Nanobody mutations against ribosomal protein eL27

The most distinctive residue of this site was the target's very last one, a phenylalanine that put an aromatic ring right at the end of the chain. The target was eL27, a protein of the large ribosomal subunit, from Protostomia, and the binder was a nanobody. All structures and binding outcomes here came from computational prediction, and nothing was tested at the bench.

Target sequence: MGKIMRPNKVVLILSGKYAGRKAVIVKNNDDGTPDKQYGHALVAGIDRYPRKVTRRMGKKKLTKYSKIKPFLKVYNYNHLMPTRYTVEIPFDKSVVNKETWKDPAKRRKSRREVKAKFEERYKSKKNPWFFQKLRF

Starting nanobody: DVQLVESGGGVVQPGGSLRLSCVASGYSERINGYGWYRQAPGKEREKVAHILGGILIYYADSAKGRFTISRDESKNTVYLQMNSLRPEDTAAYYCRALDVEYQDDYWGQGTLVTVSS

The two are predicted to dock like this:
Amino acid sequence: MGKIMRPNKVVLILSGKYAGRKAVIVKNNDDGTPDKQYGHALVAGIDRYPRKVTRRMGKKKLTKYSKIKPFLKVYNYNHLMPTRYTVEIPFDKSVVNKETWKDPAKRRKSRREVKAKFEERYKSKKNPWFFQKLRF
Amino acid sequence: DVQLVESGGGVVQPGGSLRLSCVASGYSERINGYGWYRQAPGKEREKVAHILGGILIYYADSAKGRFTISRDESKNTVYLQMNSLRPEDTAAYYCRALDVEYQDDYWGQGTLVTVSS
């Protein structure tokens, strides 16, 4: 179990508001921190998935269909299911971290950064599995 | 090589209860969930319930409030507790083991449930 939870690992959310959603680990803490004495991770995930895009789409339609509603949240490892996938997205760590997530004023900026990076990645057609809803 | 064996089916009167069991044998690290499905004569197979990661549970509308899916990890067994049974629940019930990442899945051979007076 130990090294499965690491940055860039794609996980499935198992509980709470975002149950069933895919997310990527931004920062993990295997041994806990002073405020959380268990394994936990900050994840960046997809709440609302983008629509399917085609090569013939104009620029305006491509942008509209590529819109993603992200979320940022800290989870206990017990509420995350690791997958075989990784997605390497270079988030600005000064903007996307646990401390900025806790502050409501900074949270809007953090969410904006995650949204921009996810949409850029989706438009490049990389990591298609991550950007699709689970079918089960 | 994962094999699934269902048991616990039978004949029961309306309003009765049955507990289905599905024992998984063999090993696959990729199995991350289980489901129960059913097929009535002349109908397509339909999902009844699933449990993913041991925590994320789904019930079809027809099962909600009457059926409970659960898992005993120590026995590698998944259960479907069926209460307040109705004639419409008559079907063959199938256990499914899931690997949602690869879309590989495994099916049991089924256990028959008949609800009639």

Numbering runs sequentially along each chain, with no antibody scheme. At the start, binder Lys47, His50, Leu52 and Val100 surrounded that terminal residue, Phe136. CDR1 and CDR2 also touched a hydrophobic patch of target Leu12, Leu14 and Met81, while CDR3 lay along target Thr83, Arg84 and Tyr85. Each variant was compared with the baseline, meaning the best design up to that point.

1. The variant p.Tyr58Arg, in CDR2, was a better predicted binder. The tyrosine had made no lasting contact with the target, whereas the arginine hydrogen-bonded to the backbone of target Ala19. Binder Val100 also picked up target Leu134. Arginine is long, flexible and a good donor, which probably let it reach a backbone carbonyl that the stiffer ring could not. This became the baseline.

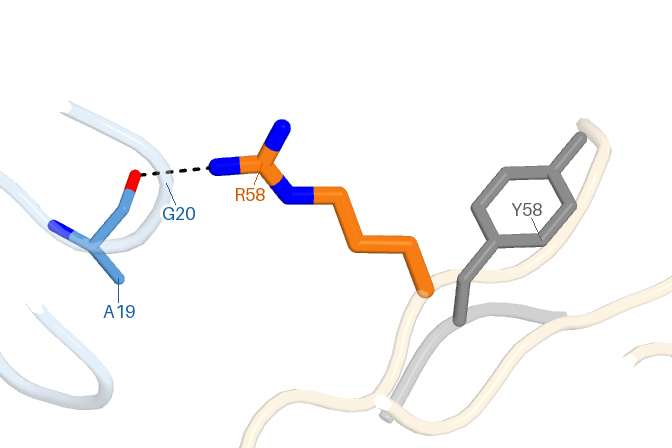
The mutation p.Tyr58Arg is shown beside target Ala19 and Gly20, with the old side chain in gray, the new one in orange and target residues in blue. Only one of the repeated predictions is pictured each time, with dashes for its possible hydrogen bonds; the text follows the consensus of the predictions, so the two can differ.

2. At the same position, p.Arg58Pro came out behind in the prediction. The variant could not be placed on the target with confidence, so its contacts were unknown. Proline has no donor to replace the arginine's bond to target Ala19, and its ring may also have strained the binder's backbone. Arg58 stayed.

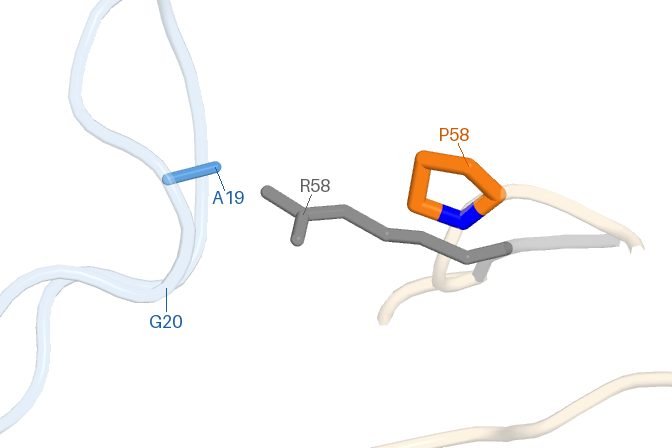
The p.Arg58Pro variant is laid onto the earlier design's pose, near target Ala19 and Gly20.

3. In CDR1, p.Gly33Ala was expected to help. Glycine had only grazed target Phe136, and the added methyl group rested against it, plausibly filling a small gap beside the ring. In CDR3, binder Tyr102 gained a hydrogen bond to target Arg84, while Glu101 lost its packing against that residue. Ala33 joined Arg58 in the baseline.

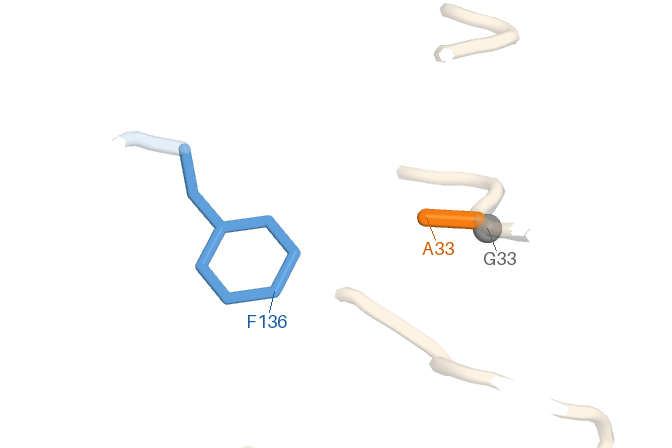
The mutation p.Gly33Ala is shown next to target Phe136.

4. The CDR3 pair p.Arg96Gly + p.Glu101Asp was predicted to be very harmful. Binder Arg96 had just brushed target Phe136, and glycine made no steady contact. Asp101 kept hydrogen bonds with target Arg84 and Tyr85 but lacked the salt bridge that Glu101 had been making to target Lys3, perhaps because it was one carbon shorter. Binder Leu52 and Val100 both left Phe136 and touched other hydrophobic residues. The blame could not be divided between the mutations, and both were dropped.

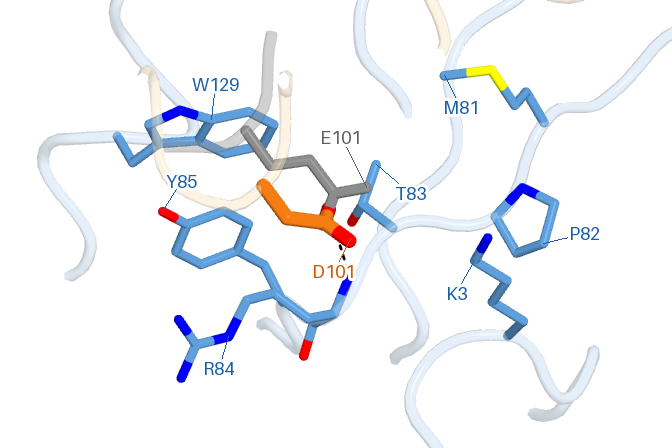
The mutation p.Glu101Asp is shown among target residues including Lys3, Thr83, Arg84 and Tyr85.

5. For p.Gly54Arg + p.Tyr102Glu, the predicted effect was negative. Binder position 54, in CDR2, had no steady target contact with either residue. In CDR3, Glu102 stayed against target Arg84 and replaced the tyrosine's hydrogen bond with a salt bridge. That looked like sensible chemistry, but an exposed ion pair often gains little over contact with water, and removing the glycine may have had its own cost. Neither mutation was kept.

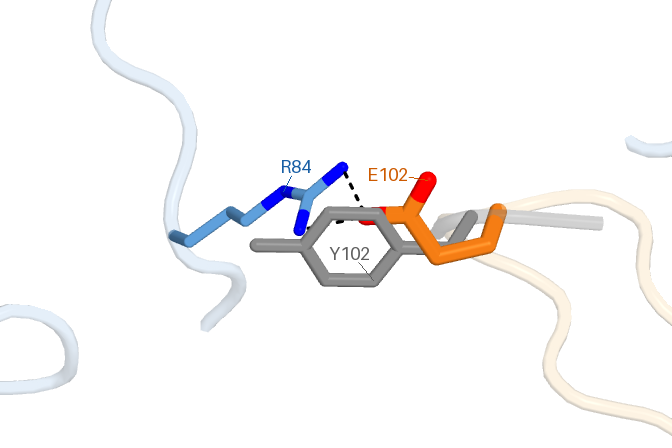
The mutation p.Tyr102Glu is shown beside target Arg84.

6. The variant p.Tyr102Leu + p.Asp104Ile, both in CDR3, came out ahead in the prediction. Leucine gave up the hydrogen bond to target Arg84 but still leaned against it, a reasonable fit because much of an arginine side chain is hydrocarbon. Binder position 104 had no steady target contact before or after, and Glu101 gained contact with target Trp129. Either mutation could have supplied the benefit, and both went into the baseline.

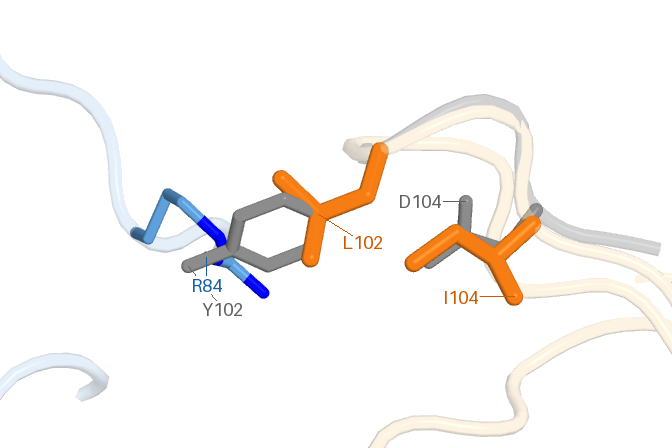
The mutations p.Tyr102Leu + p.Asp104Ile are shown with target Arg84.

7. With p.Glu101Tyr, the nanobody was a much poorer predicted binder. The glutamate had formed a salt bridge with target Lys3, nestled against Thr83, Arg84, Tyr85 and Trp129, and hydrogen-bonded with Arg84 and Tyr85. Tyrosine managed only contact with Thr83 and Arg84 and a bond between its backbone and that of Arg84. Binder Leu102 also came off Arg84. A bulky neutral ring apparently could not stand in for the carboxylate, so Glu101 stayed.

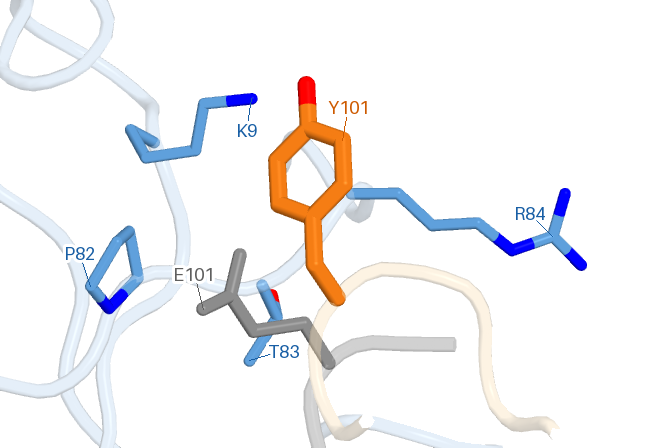
For p.Glu101Tyr, the old binder is laid onto the new pose near target Lys9, Pro82, Thr83 and Arg84.

8. The CDR3 combination p.Leu98Arg + p.Asp105Glu was expected to hurt. Binder Leu98 had sat against target Phe136. Arginine kept that contact and added a hydrogen bond to the backbone of target Arg135, and binder Leu56 also reached Phe136. Position 105 made no steady contact with either acid. The contacts did not explain the decline, although an extra positive charge near Arg135 may have been unwelcome. The baseline was unchanged.

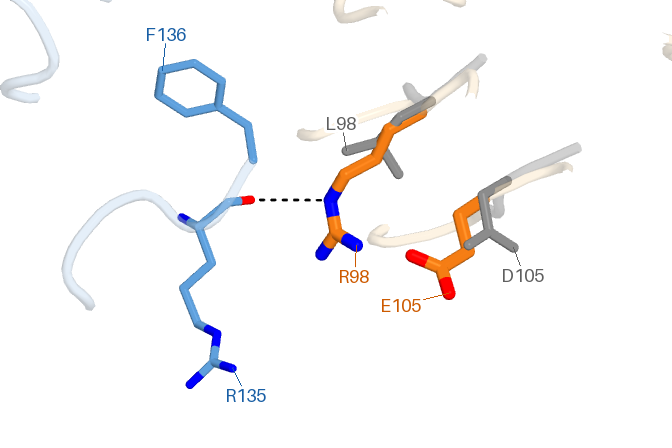
The mutations p.Leu98Arg + p.Asp105Glu are shown with target Arg135 and Phe136.

9. The predicted effect of p.Glu101Leu was strongly negative. Of the glutamate's partners, leucine touched only target Thr83. The salt bridge to target Lys3 and the hydrogen bonds were gone, and binder Leu102 again lost target Arg84. Leucine is fairly close to glutamate in size, so this suggested that the position needed the polar, charged tip. The mutation was discarded.

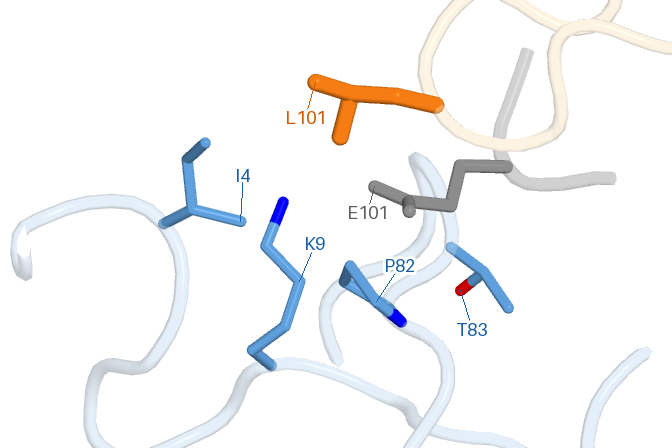
For p.Glu101Leu, the old binder is laid onto the new pose near target Ile4, Lys9, Pro82 and Thr83.

10. In CDR2, p.Gly54His came out far behind in the prediction. Neither residue held a contact with the target, and the only interface change was binder Glu101 losing target Trp129, which hardly explained so large a drop. Glycine allows backbone angles that other residues resist, so it may have been shaping the loop between binder Leu52 and Ile55. That would also fit variant 5. Gly54 was retained.

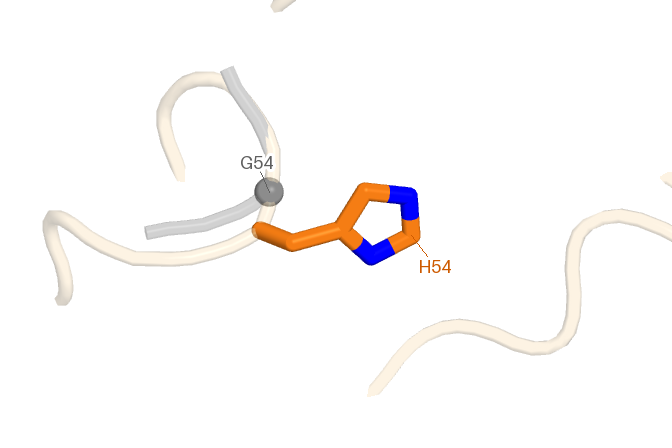
The mutation p.Gly54His is shown with no target residue close enough to be drawn.

11. The CDR2 mutation p.Leu52Val was predicted to be harmless, though no improvement. Leucine had covered target Leu12, Leu14 and Met81, whereas the shorter valine touched Phe136 instead. Binder Val100 moved from target Leu134 to Met81 and binder Gln103 reached Leu134, while Ala33 lost target Phe136 and Glu101 lost target Trp129. The hydrophobic contacts seemed to have been reshuffled at little net cost. The baseline kept Leu52.

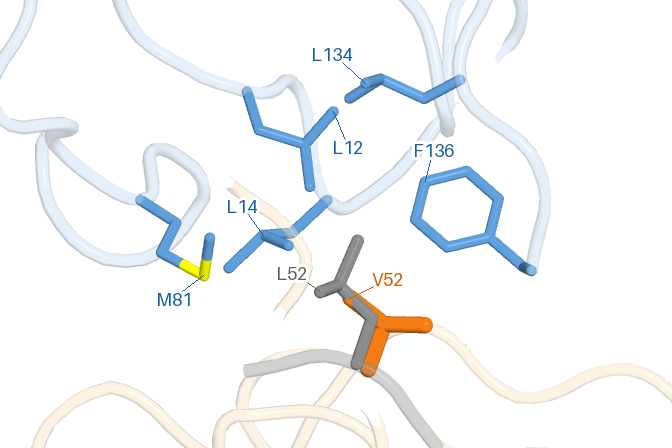
The mutation p.Leu52Val is shown among target Leu12, Leu14, Met81, Leu134 and Phe136.

12. The variant p.Ile55Phe, in CDR2, was expected to hurt badly. Isoleucine had rested on target Leu14, but the phenylalanine variant gave no reliable binding arrangement to inspect. Both residues are hydrophobic, so shape was the likelier problem, with a broad, flat ring replacing a compact, branched chain. Ile55 remained.

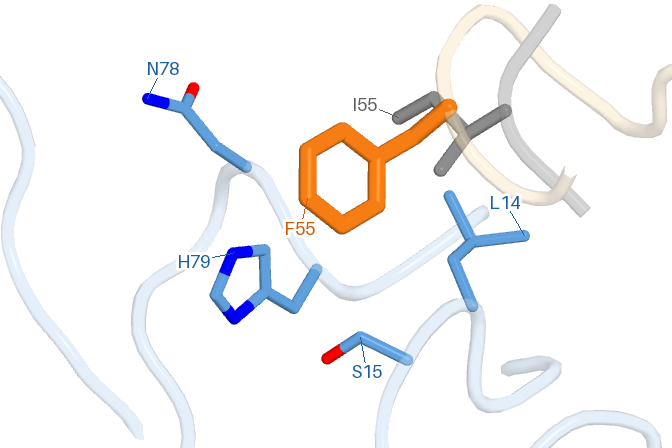
The mutation p.Ile55Phe is shown near target Leu14, Ser15, Asn78 and His79.

13. In CDR3, p.Gln103Asp gave a poorer predicted binder. Glutamine had no steady partner, while aspartate lay against target Arg135, formed a salt bridge with it and hydrogen-bonded to it through its own backbone. Binder Asp105 also paired with Arg135. However, binder Arg96 now sat close to that same positive charge, and Glu101 lost target Trp129. Repulsion and a rearranged loop may have outweighed the new bonds. The mutation was not kept.

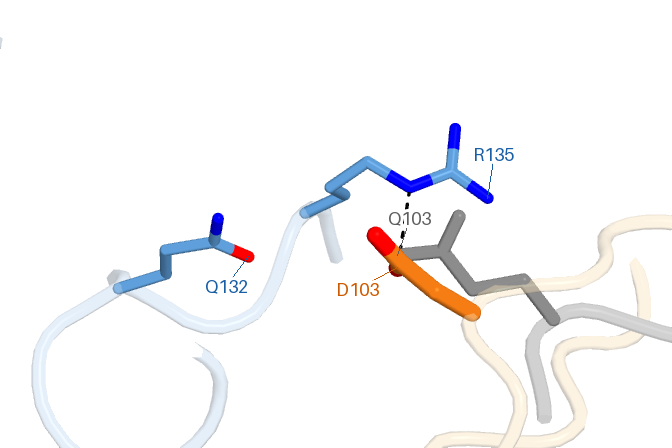
The mutation p.Gln103Asp is shown beside target Gln132 and Arg135.

14. Together, p.Gly54His + p.Gln103Glu had a large negative predicted effect. Binder His54 again found no steady partner, Glu103 only skimmed target Trp129, Gln132 and Arg135, and Glu101 lost Trp129. His54 alone had caused a large drop in variant 10, so it could account for this one, and little could be concluded about Glu103. Both were dropped.

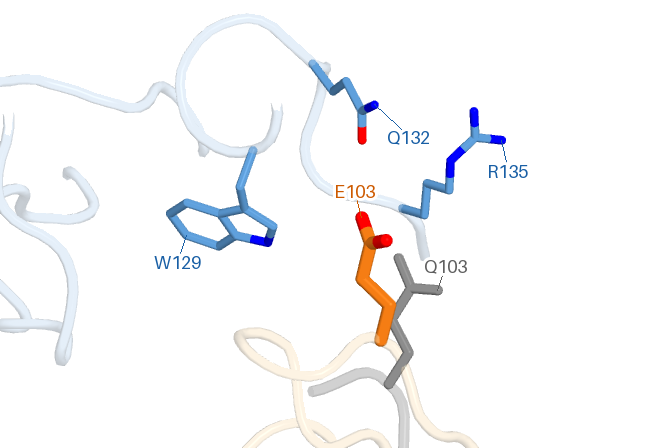
The mutation p.Gln103Glu is shown near target Trp129, Gln132 and Arg135.

15. The charge reversal p.Glu101Arg was predicted to be highly harmful. Arginine lost all the glutamate's partners and touched only target Ile4, and the nanobody shifted on the target. Binder Arg96 reached target Phe136 and Gln103 reached target Arg84, but Leu52 came off target Leu14 and Val100 off target Leu134. A positive side chain was presumably a bad match for a spot flanked by target Lys3 and Arg84. Glu101 stayed in the baseline.

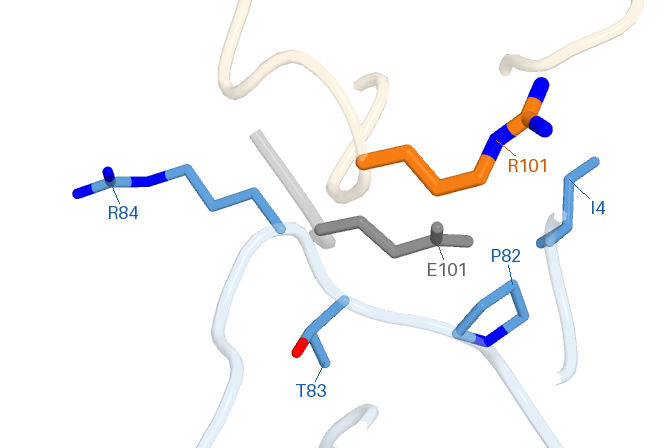
For p.Glu101Arg, the old binder is laid onto the new pose near target Ile4, Pro82, Thr83 and Arg84.

16. The variant p.Leu56Trp + p.Leu98Trp came out behind in the prediction. In CDR2, Trp56 kept the leucine's contacts with target Leu14 and Ala19 and extended to Gly20 and Phe136. In CDR3, Trp98 touched Phe136 as the leucine had. Binder Ala33 lost Phe136, which suggested that one or both large rings had crowded that area. Both leucines were retained.

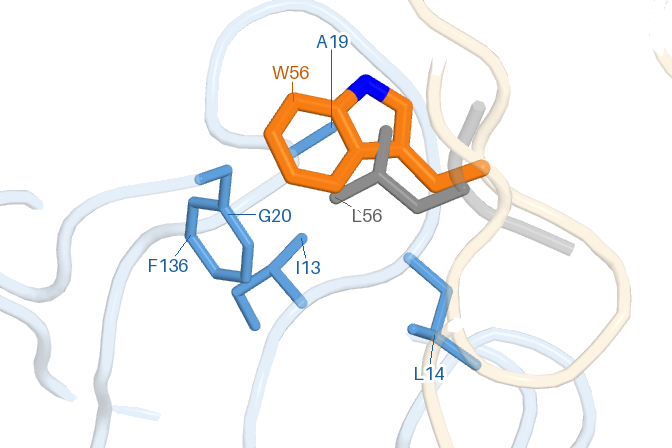
The mutation p.Leu56Trp is shown among target Ile13, Leu14, Ala19, Gly20 and Phe136.

17. With p.Ile55Tyr, the nanobody was a far poorer predicted binder. Tyrosine still touched target Leu14, but the neighboring binder Leu56 no longer did. New contacts from binder Val100 to target Leu12 and from Gln103 to target Leu134 did not compensate. As with phenylalanine in variant 12, an aromatic ring seemed to fit this position badly. The baseline kept Ile55.

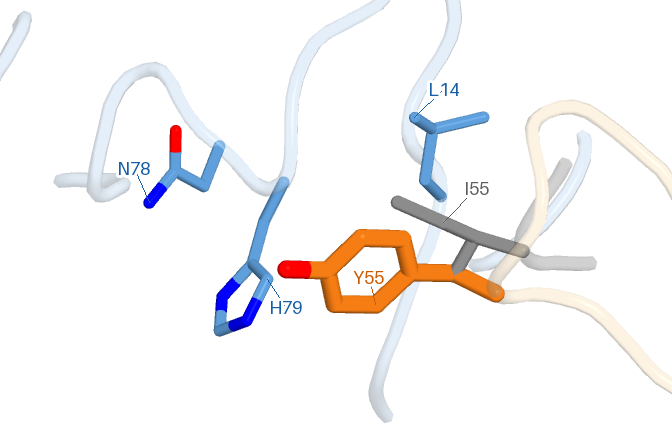
The mutation p.Ile55Tyr is shown near target Leu14, Asn78 and His79.

18. The predicted effect of p.Leu56Phe was negative. Phenylalanine kept the leucine's contacts with target Leu14 and Ala19 and added Gly20, while binder Glu101 lost target Trp129. The contacts offered no clear explanation, but together with variant 16 this hinted that extra bulk here did not pay. Leu56 stayed.

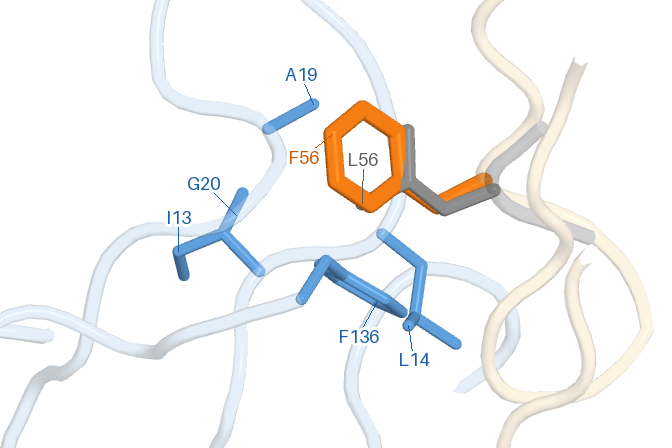
The mutation p.Leu56Phe is shown among target Ile13, Leu14, Ala19, Gly20 and Phe136.

The best design overall was variant 6, carrying p.Gly33Ala + p.Tyr58Arg + p.Tyr102Leu + p.Asp104Ile. It was a much better predicted binder than the starting nanobody, although confidence in its modelled interface was only moderate.

Final nanobody: DVQLVESGGGVVQPGGSLRLSCVASGYSERINAYGWYRQAPGKEREKVAHILGGILIRYADSAKGRFTISRDESKNTVYLQMNSLRPEDTAAYYCRALDVELQIDYWGQGTLVTVSS

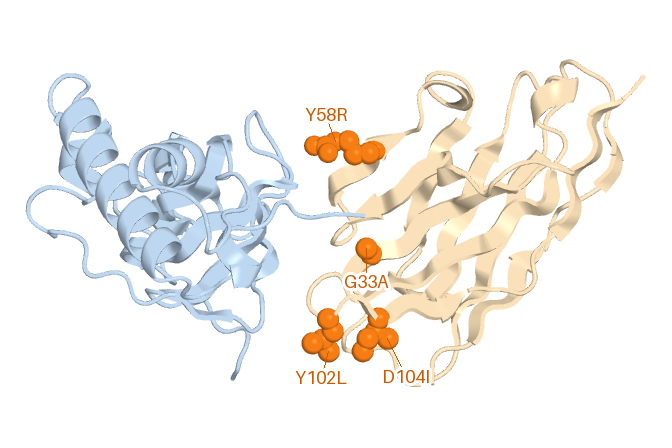
The whole final complex is shown with the target in pale blue, the binder in pale orange and the side chains that differ from the start as orange spheres.

What the predictions favored against this target was close hydrophobic packing plus well-placed polar anchors. Target Phe136 was enclosed by binder Ala33, Lys47, His50, Leu98 and Val100, with alanine preferred to glycine at 33. The patch around target Leu12, Leu14 and Met81 suited aliphatic side chains: leucine or valine at binder position 52, isoleucine at 55 and leucine at 56. For the anchors, the predictions favored arginine at 58, reaching the backbone of target Ala19, and especially glutamate at 101, linking target Lys3, Arg84 and Tyr85. Leucine at 102 against target Arg84 was favored as a pair with isoleucine at 104.

The predictions argued against replacing binder Glu101, putting aromatic rings at 55 or 56, placing proline at 58, or giving up Gly54, even though it made no steady target contact. Extra contacts alone were no guarantee of better predicted binding, since the variants that added salt bridges to target Arg84 or Arg135 both fell behind.